# Supplementary Note: Nanobody Recognition of a Helix–Loop Surface on a Thermoprotei DUF3467 Domain

## The chemical problem

The target is a DUF3467 domain-containing protein from Thermoprotei. The site considered here joins a helical face (N45, L48, R49, Y51, I52, N53, S55, F56) to a loop (H57, P58, L59, R60), with E84 on a nearby strand. Greasy side chains sit among polar and charged ones, so a binder must cover I52, F56 and P58 while still satisfying groups such as R49 and H57. The binder is a nanobody, numbered sequentially along the chain rather than by an antibody scheme.

Everything below is computed, poses and verdicts alike; no binding has been measured.

Target sequence: MAECKVYRNMDVKRVVAFIPEGHKHVRILVEFSDSIIVLQEATVNSILRAYINVSFHPLRKACELILTKLTERKKDYAEYQHIESDRDEDEIIKDVMAICGADSG

Starting nanobody: QVQLQESGGGLVQAGGSLRLSCTTSGLTSSILGVSWFRQAPGEEREFVGAINRFVDITDYADSVKGRFTISRDNAKNTFYLQMNSLKTEDTAVYYCAAKAPSPSNPYERILYWGQGTQVTVSS

The predicted pose of the binder on its target:
């Protein structure tokens, strides 16, 4: 299981959306105080989906998307997709809090 | 910042249908979805359903599944609650609500409410 690292707002130096030369799809670069990551468009879409699924709904507290291999590949669909889990929200929150503890805002 | 106004309430016989509208105005670009609640006299406000603004994702309370449908018209900044097969138990004041940034703290999202519209279902 990966270690939890918490970045506070001040530790995020730069966020850049870009389309690399010769490519068609957007990437997001996030520059932290100690590292830089680049996220591909499918991951960015998953982050947005999870955020919106919680934020648009007055009663939702969590949304968990799980990387899942599709058993039947449709035209124009990726082999792997982030699929929303059916786990209970309180279980999801408890799990995340056990991993990251001090998730202060 | 964000204002919501319900309309379309009224008196209807059991088994009938009614469509409520929720018109949003102000800083509507900050709205990610709309929800409907209802409150009968002497009762707590009850969740009815919600709709995602960007994709066709809805959620409904068990008590209204199959009878109520939420839809949207983004061009008109308007959301609809179609109520079919109405029962006397559906009698309530209906509210629409949306989360949007707080006027005093733009990093905090709070739930804004409409004024409510009365729906009365007679037997």
């Amino acid at each position: 299981m990966a270690e939890c690292k918490v970045y506070r707002n001040m530790d995020v130096k730069r966020v850049v959306a870009f389309i690399p030369e010769g490519h068609k799809h957007v990437r997001i670069l996030v520059e932290f105080s100690d590292s830089i990551i680049v996220l591909q468009e499918a991951t960015v879409n998953s982050i947005l989906r999870a955020y919106i699924n919680v934020s648009f709904h007055p009663l939702r507290k969590a949304c968990e998307l799980i990387l899942t291999k599709l058993t039947e590949r449709k035209k124009d669909y990726a082999e792997y997709q982030h699929i929303e889990s059916d786990r209970d929200e309180d279980e999801i929150i408890k799990d995340v809090m056990a991993i990251c503890g001090a998730d202060s805002g | 910042q964000v204002q919501l106004q319900e309309s379309g309430g009224g008196l209807v016989q059991a088994g009938g249908s009614l469509r409520l509208s929720c018109t949003t105005s102000g800083l509507t670009s900050s709205i990610l979805g709309v929800s409907w609640f209802r409150q009968a006299p002497g009762e707590e406000r009850e969740f009815v359903g919600a709709i995602n603004r960007f994709v066709d994702i809805t959620d409904y309370a068990d008590s209204v599944k199959g009878r109520f449908t939420i839809s949207r018209d983004n061009a008109k900044n308007t959301f609809y609650l179609q109520m079919n097969s109405l029962k006397t138990e559906d009698t309530a004041v209906y509210y629409c609500a949306a989360k949007a940034p707080s006027p005093s703290n733009p990093y905090e999202r709070i739930l804004y409410w409409g004024q409510g519209t009365q729906v009365t279902v007679s037997s």

## CDR1 and CDR2 facing the helix

The starting nanobody is the first parent. The model does not place it dependably on the target, so its contacts cannot be read.

The first mutant combines L32F in CDR1 with N52L and I57Y in CDR2, adding an aromatic ring at two positions and replacing a polar side chain with a greasy one. It underperforms the parent in silico, and the parent stays. No reliable pose emerges for the mutant either, so the contacts offer no explanation.

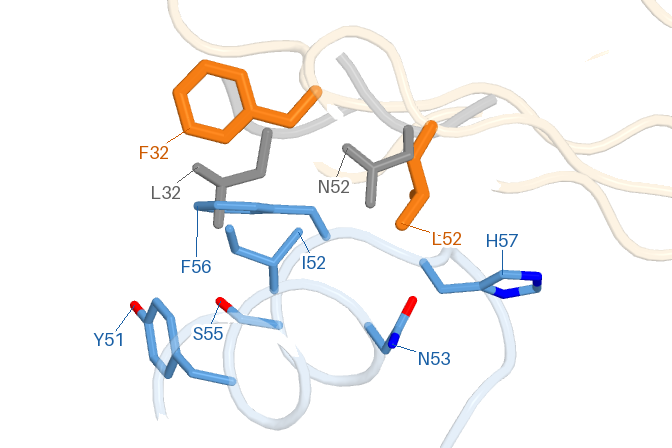
Close-up of L32F and N52L near target residues Y51, I52, N53, S55, F56 and H57, with old side chains gray, new ones orange and target residues blue. Dashes in these pictures mark polar contacts in a single prediction; the discussion ignores those that don't recur across predictions.

The next mutant pairs L32I, a change of greasy shape, with R53W, which trades a positive charge in CDR2 for a large aromatic ring. By the model it is less likely to bind than the parent, which is kept. The pose remains unsettled, leaving the cause open.

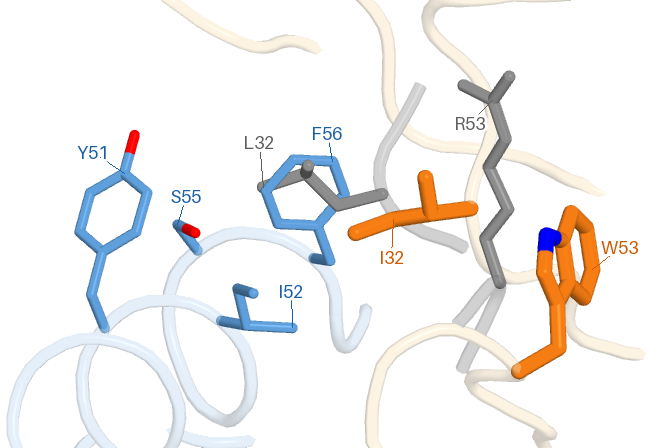
Close-up of L32I and R53W near target residues Y51, I52, S55 and F56.

F54W enlarges an aromatic side chain in CDR2, while K99S removes a long, charged one from CDR3. Together they bring a predicted loss, and the parent again stands. Without a trustworthy pose, neither mutation can be blamed.

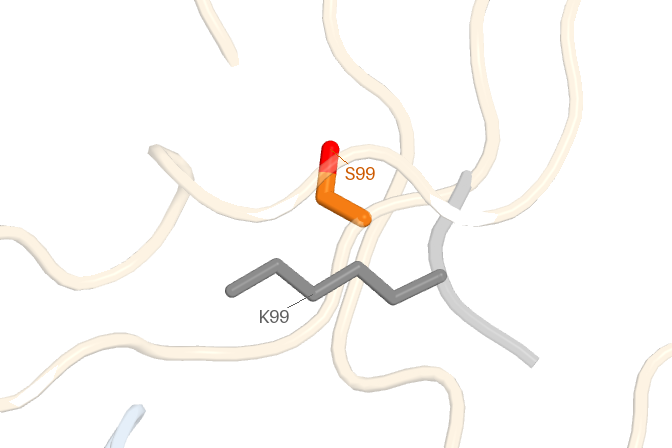
Close-up of K99S, with the old binder laid onto the new pose and no target residue close enough to be drawn.

L32F returns, this time with V55Y, which puts a phenolic ring in CDR2 where a small greasy side chain stood. This mutant outperforms the parent in silico and becomes the new parent. A readable interface now appears: F32 lies against the target's Y51, I52, S55 and F56, and Y55 covers R49 and I52. Two aromatic rings probably suit this partly greasy helix, though their separate shares are unknown.

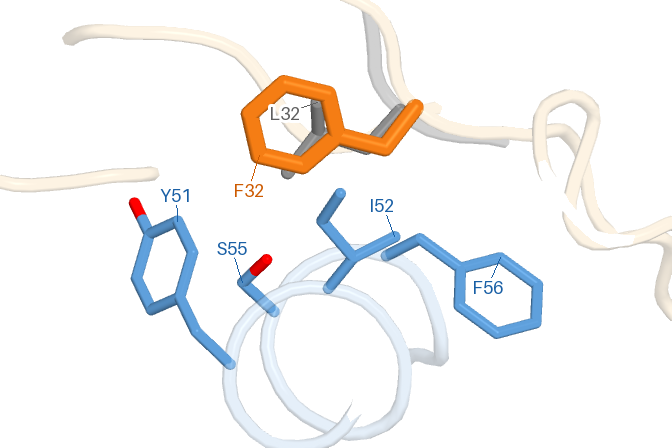
Close-up of L32F near target residues Y51, I52, S55 and F56.

## The H57–P58 loop

With contacts visible, the parent's CDR3 shows K99 hydrogen-bonding to the backbone of target H57 and L111 resting against P58. The next mutant carries K99H and L111V. Its predicted binding is much weaker, so the parent is retained. The contacts at both positions can no longer be read with confidence. Histidine is shorter than lysine and less reliably charged, and valine offers less greasy surface than leucine; either change may contribute.

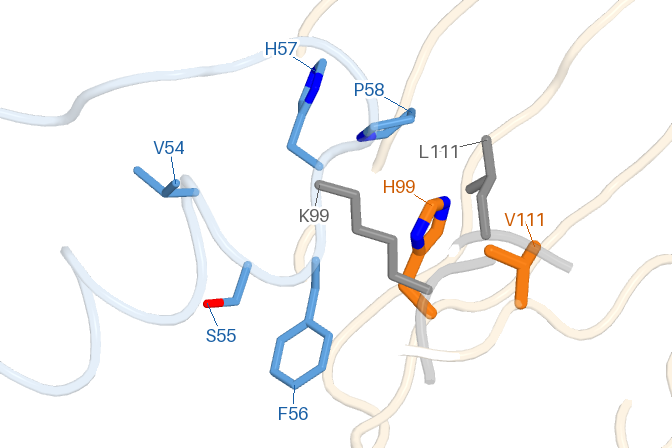
Close-up of K99H and L111V near target residues V54, S55, F56, H57 and P58.

D59S acts at the edge of CDR2, where D59 hydrogen-bonds to target H57. It comes with R109P in CDR3, where R109 makes only marginal contact with Y51 and S55. The pair produces a large predicted loss and is not carried forward. The pose becomes unreliable. Serine lacks aspartate's charge and proline lacks arginine's long polar chain, so lost polar contacts are a plausible cause.

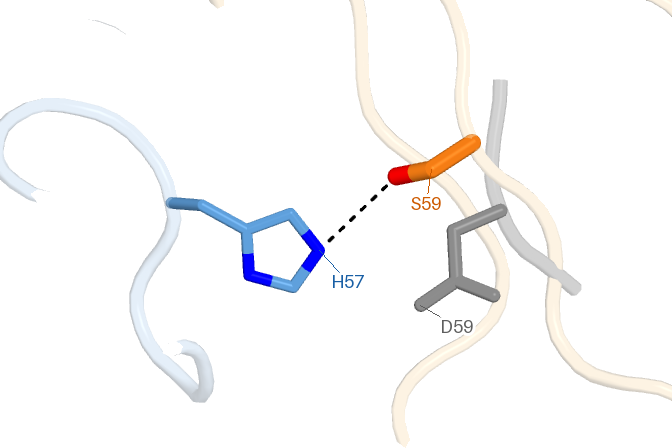
Close-up of D59S near target residue H57.

G33W and K99N follow. G33, in CDR1, only grazes target F56, whereas K99 still holds the backbone of H57. The model rates this mutant far less likely to bind, and the parent remains. No dependable contacts survive at either position. Tryptophan may be too bulky beside F56, and asparagine is shorter than lysine and uncharged, but the two effects are not separated.

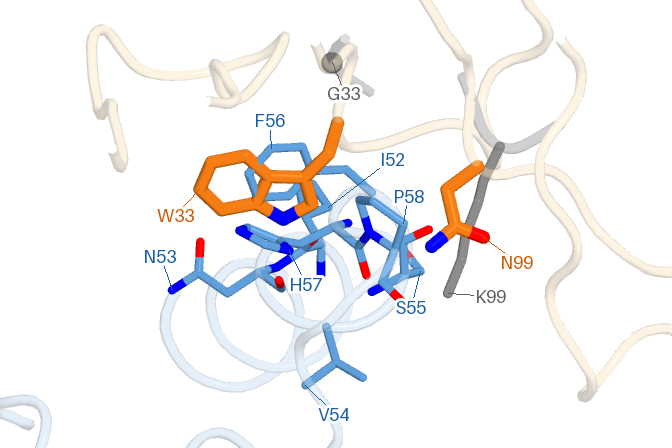
Close-up of K99N and G33W, with the variant laid onto the earlier design's pose, near target residues I52, N53, V54, S55, F56, H57 and P58.

## CDR1 and CDR3 around F56

The next mutant has G33M and N52S. In the parent, G33 still grazes F56, while N52 hydrogen-bonds to target N53 and lies against F56. The predicted gain is large, and this mutant becomes the parent. M33 now covers F56 and H57, while S52 only grazes I52. Elsewhere, I31 reaches F56, F47 reaches P58 and I57 reaches R49, although F32 gives up its contacts with Y51, I52 and S55. Methionine's flexible, greasy chain probably suits F56, but the two mutations are not tested apart.

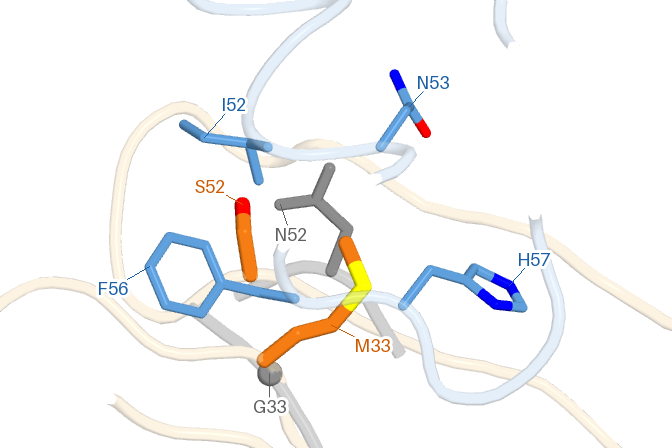
Close-up of G33M and N52S near target residues I52, N53, F56 and H57.

I57D replaces a greasy CDR2 side chain, packed on R49 and I52, with an acid. A100S makes a small polar change in CDR3, where A100 just grazes F56. Predicted binding is essentially unchanged, and the parent is kept. D57 forms a salt bridge with R49 and a hydrogen bond with N53, but sits near the like-charged E84; S100 still grazes F56. The polar gains may be offset by the loss of greasy contact with I52 and by repulsion from E84.

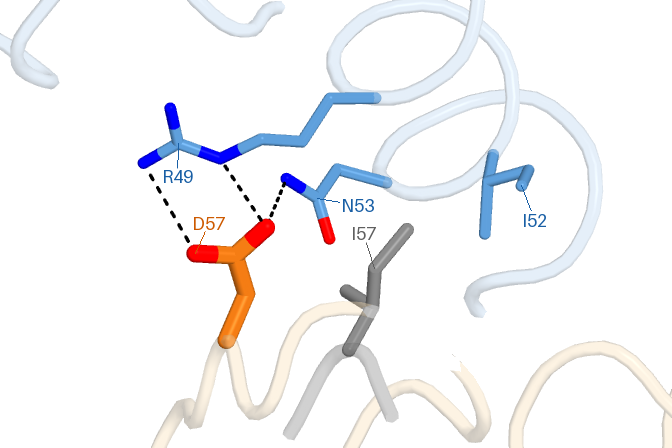
Close-up of I57D near target residues R49, I52 and N53.

Three mutations come next: I31M, F32L and D59E. I31 packs against F56, F32 touches it lightly, and D59 both hydrogen-bonds to and packs against H57. This combination underperforms badly in silico, leaving the parent in place. All three positions lose a readable pose. Glutamate keeps the negative charge but is longer, so the fit beside H57 may be tight; the CDR1 changes could matter equally.

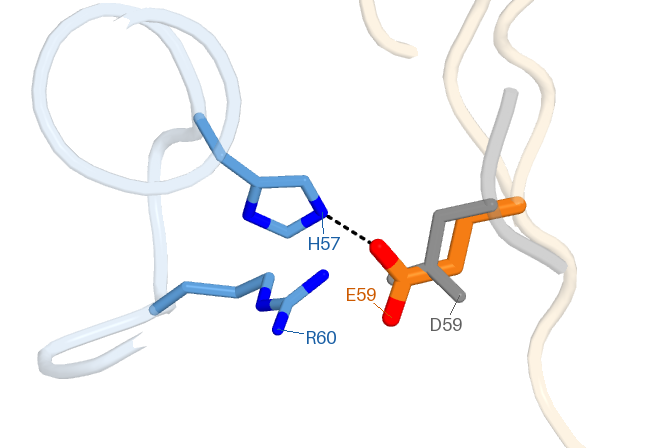
Close-up of D59E near target residues H57 and R60.

P101F and R109Y both alter CDR3. P101 packs on F56; R109 also does so, while hydrogen-bonding to Y51 and to S55, including the latter's backbone. A large predicted loss follows, and the parent is unchanged. The mutant's contacts cannot be trusted. Tyrosine lacks arginine's positive charge and phenylalanine is bulkier than proline, so either swap may disturb this region.

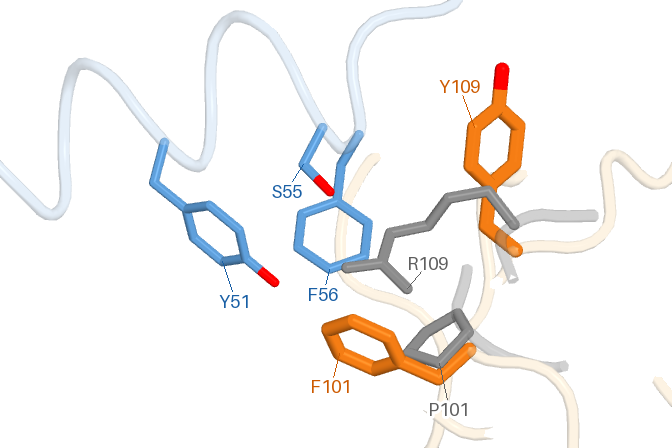
Close-up of R109Y and P101F, with the variant laid onto the earlier design's pose, near target residues Y51, S55 and F56.

S35Y and L111F both enlarge side chains near target P58, which S35 packs against and L111 only grazes. By the model, the mutant is much less likely to bind, and it is set aside. The interface is no longer resolved at these positions. Crowding by the added rings is a reasonable inference, with no way to divide the blame.

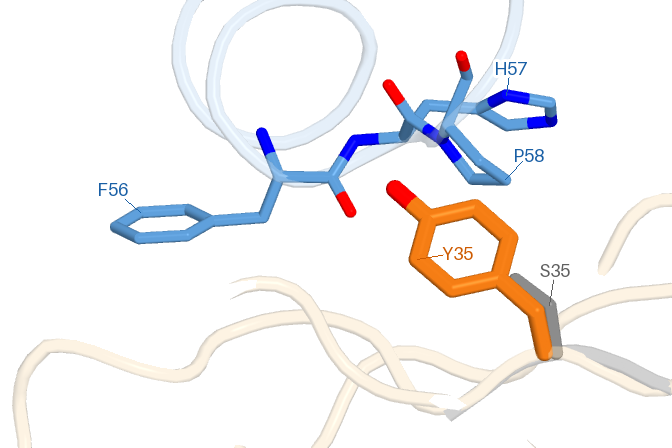
Close-up of S35Y, with the variant laid onto the earlier design's pose, near target residues F56, H57 and P58.

## The helix face from I52 to R49

F32W enlarges the CDR1 ring that lightly touches F56, while Y55G strips away the CDR2 side chain packed on I52. Predicted binding falls sharply, and the parent holds. W32 does pack on I52 and F56, but G55 has no steady target contact. I31 and P101 also leave F56, and R109 loses its hydrogen bond to S55. The missing ring at position 55 is a likely contributor.

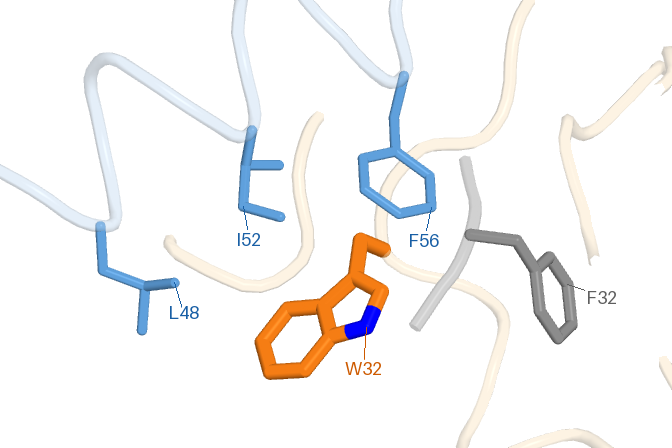
Close-up of F32W near target residues L48, I52 and F56.

I57T, D59Q and R109L are made together. In the parent, I57 packs on R49 and I52, D59 hydrogen-bonds to H57, and R109 hydrogen-bonds to Y51 and S55 while packing on F56. The outcome is another large predicted loss, with no change of parent. T57 merely grazes N53; Q59 keeps the H57 hydrogen bond and touches R60; L109 keeps greasy contact with S55 and F56. Leucine cannot replace arginine's hydrogen bonds, a probable part of the loss.

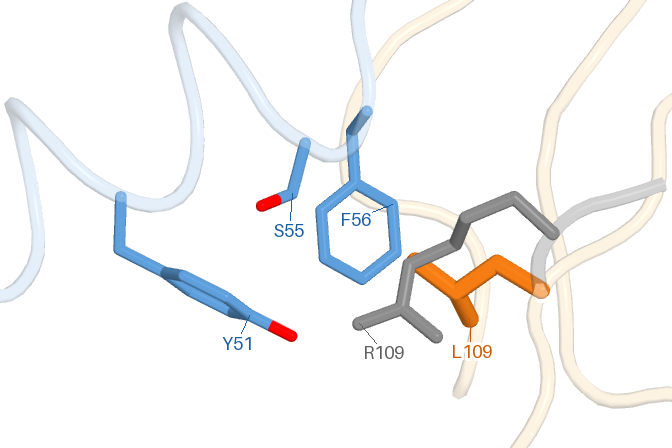
Close-up of R109L near target residues Y51, S55 and F56.

Next come F32S, S52L and Y55G. F32 grazes F56, S52 grazes I52, and Y55 packs on I52. The mutant fares far worse in silico and is not adopted. Its pose is unreliable at all three sites. Two aromatic rings disappear together, which may cost greasy cover that S52L does not restore.

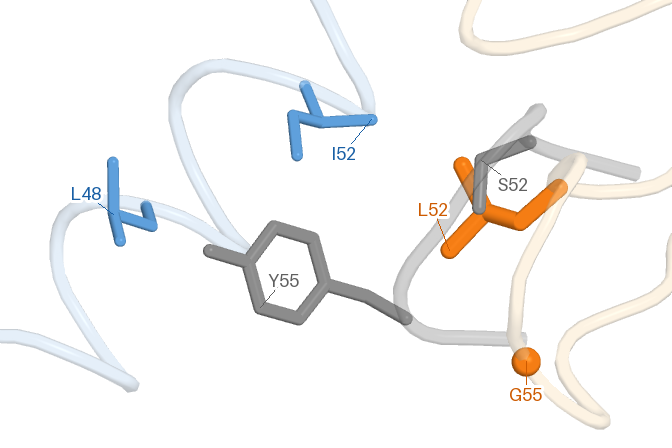
Close-up of Y55G and S52L near target residues L48 and I52.

I57D and A100S return, now joined by T28I in CDR1. T28 has no steady target contact, I57 packs on R49 and I52, and A100 grazes F56. This mutant outperforms the parent in silico and takes its place. D57 again pairs with R49 and hydrogen-bonds to N53, still close to E84, while F32 packs on I52 and F56. T28I is the only difference from the earlier, roughly neutral pair, yet I28 has no steady contact either, so the interface does not explain its apparent benefit.

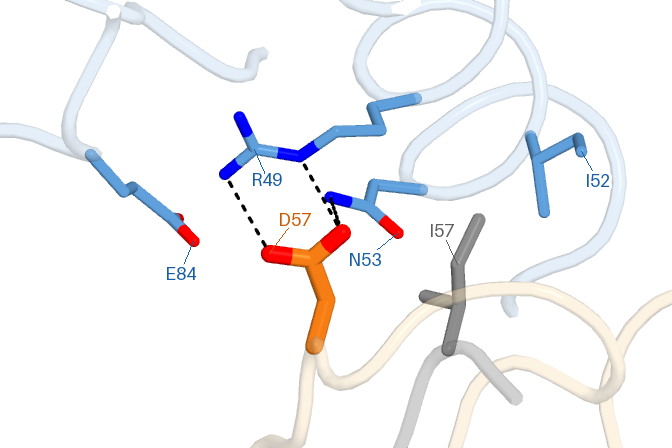
Close-up of I57D near target residues R49, I52, N53 and E84.

F32W, Y55Q and R109K alter three contact residues. In the new parent, F32 packs on I52 and F56; Y55 hydrogen-bonds to N45 and covers N45, L48, R49 and I52; R109 hydrogen-bonds to Y51 and S55. The result is a predicted loss, and the parent is kept. W32 retains its two contacts and K109 still hydrogen-bonds to Y51 and S55, but Q55 reaches only R49. Loss of the tyrosine ring is a plausible cause.

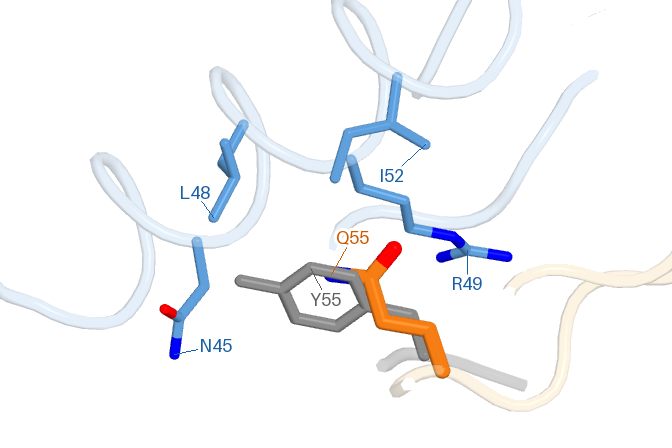
Close-up of Y55Q near target residues N45, L48, R49 and I52.

Y55A removes that same ring, and P101R places a long positive chain where P101 packs on F56. The mutant is far less likely to bind, by the model, so the parent stays. Neither new residue has a dependable pose. Alanine is too small to replace tyrosine's broad cover, though P101R may also do harm.

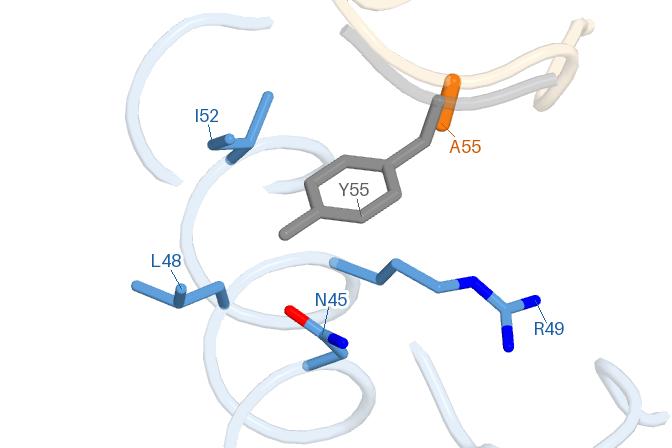
Close-up of Y55A, with the variant laid onto the earlier design's pose, near target residues N45, L48, R49 and I52.

S52T slightly enlarges a side chain that grazes I52 and N53, and D59R reverses the charge of the residue hydrogen-bonded to H57. Predicted binding is far weaker, and the parent is not replaced. T52 packs on I52, while R59 forms a salt bridge with E84 but sits near the like-charged R60. Losing the H57 hydrogen bond and adding that repulsion may outweigh the new salt bridge.

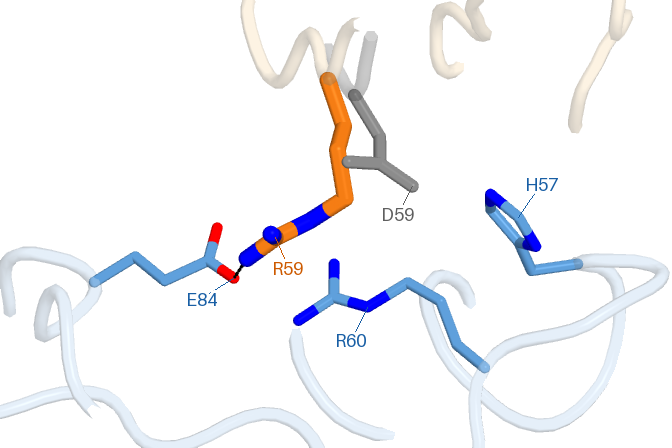
Close-up of D59R near target residues H57, R60 and E84.

## The final complex

The overall best is the parent set by T28I, I57D and A100S, which also carries L32F, V55Y, G33M and N52S. Its predicted gain over the starting nanobody is large, and its modelled interface is confident.

Final nanobody: QVQLQESGGGLVQAGGSLRLSCTTSGLISSIFMVSWFRQAPGEEREFVGAISRFYDDTDYADSVKGRFTISRDNAKNTFYLQMNSLKTEDTAVYYCAAKSPSPSNPYERILYWGQGTQVTVSS

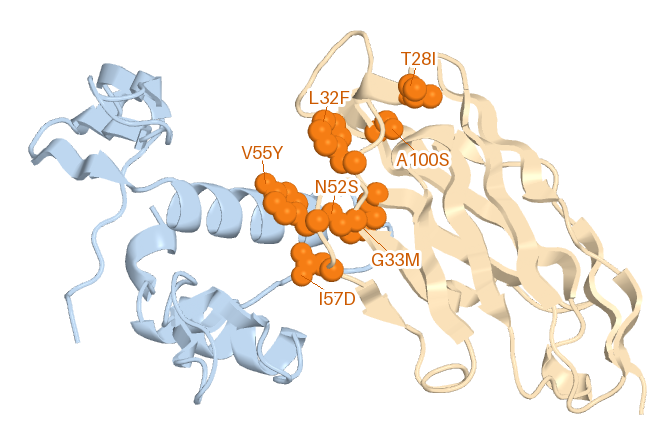
The whole final complex, with the target pale blue, the binder pale orange and the side chains that differ from the start shown as orange spheres.

## What this target wants from a binder

The predictions favor aromatic cover of the helix. Tyrosine at 55 spans N45 to I52, and every mutant that replaces it with glycine, glutamine or alanine loses ground, always in company. Phenylalanine at 32 suits I52 and F56; tryptophan keeps those contacts but appears only alongside changes at 55. Methionine at 33 supplies flexible greasy cover of F56 and H57.

Around this core, the model favors matched polar groups. Aspartate at 59 serves H57; serine, glutamate, glutamine and arginine all accompany large losses. Arginine at 109 serves Y51 and S55, and lysine at 99 reaches the backbone of H57. Aspartate at 57 pairs with R49, but its proximity to E84 may limit the benefit.

Near F56 and P58, the predictions favor keeping P101, S35 and L111, and advise against bulky replacements at 101 and 35. Most of these warnings come from combined mutations, so they are best read as cautions about positions, not verdicts on single residues.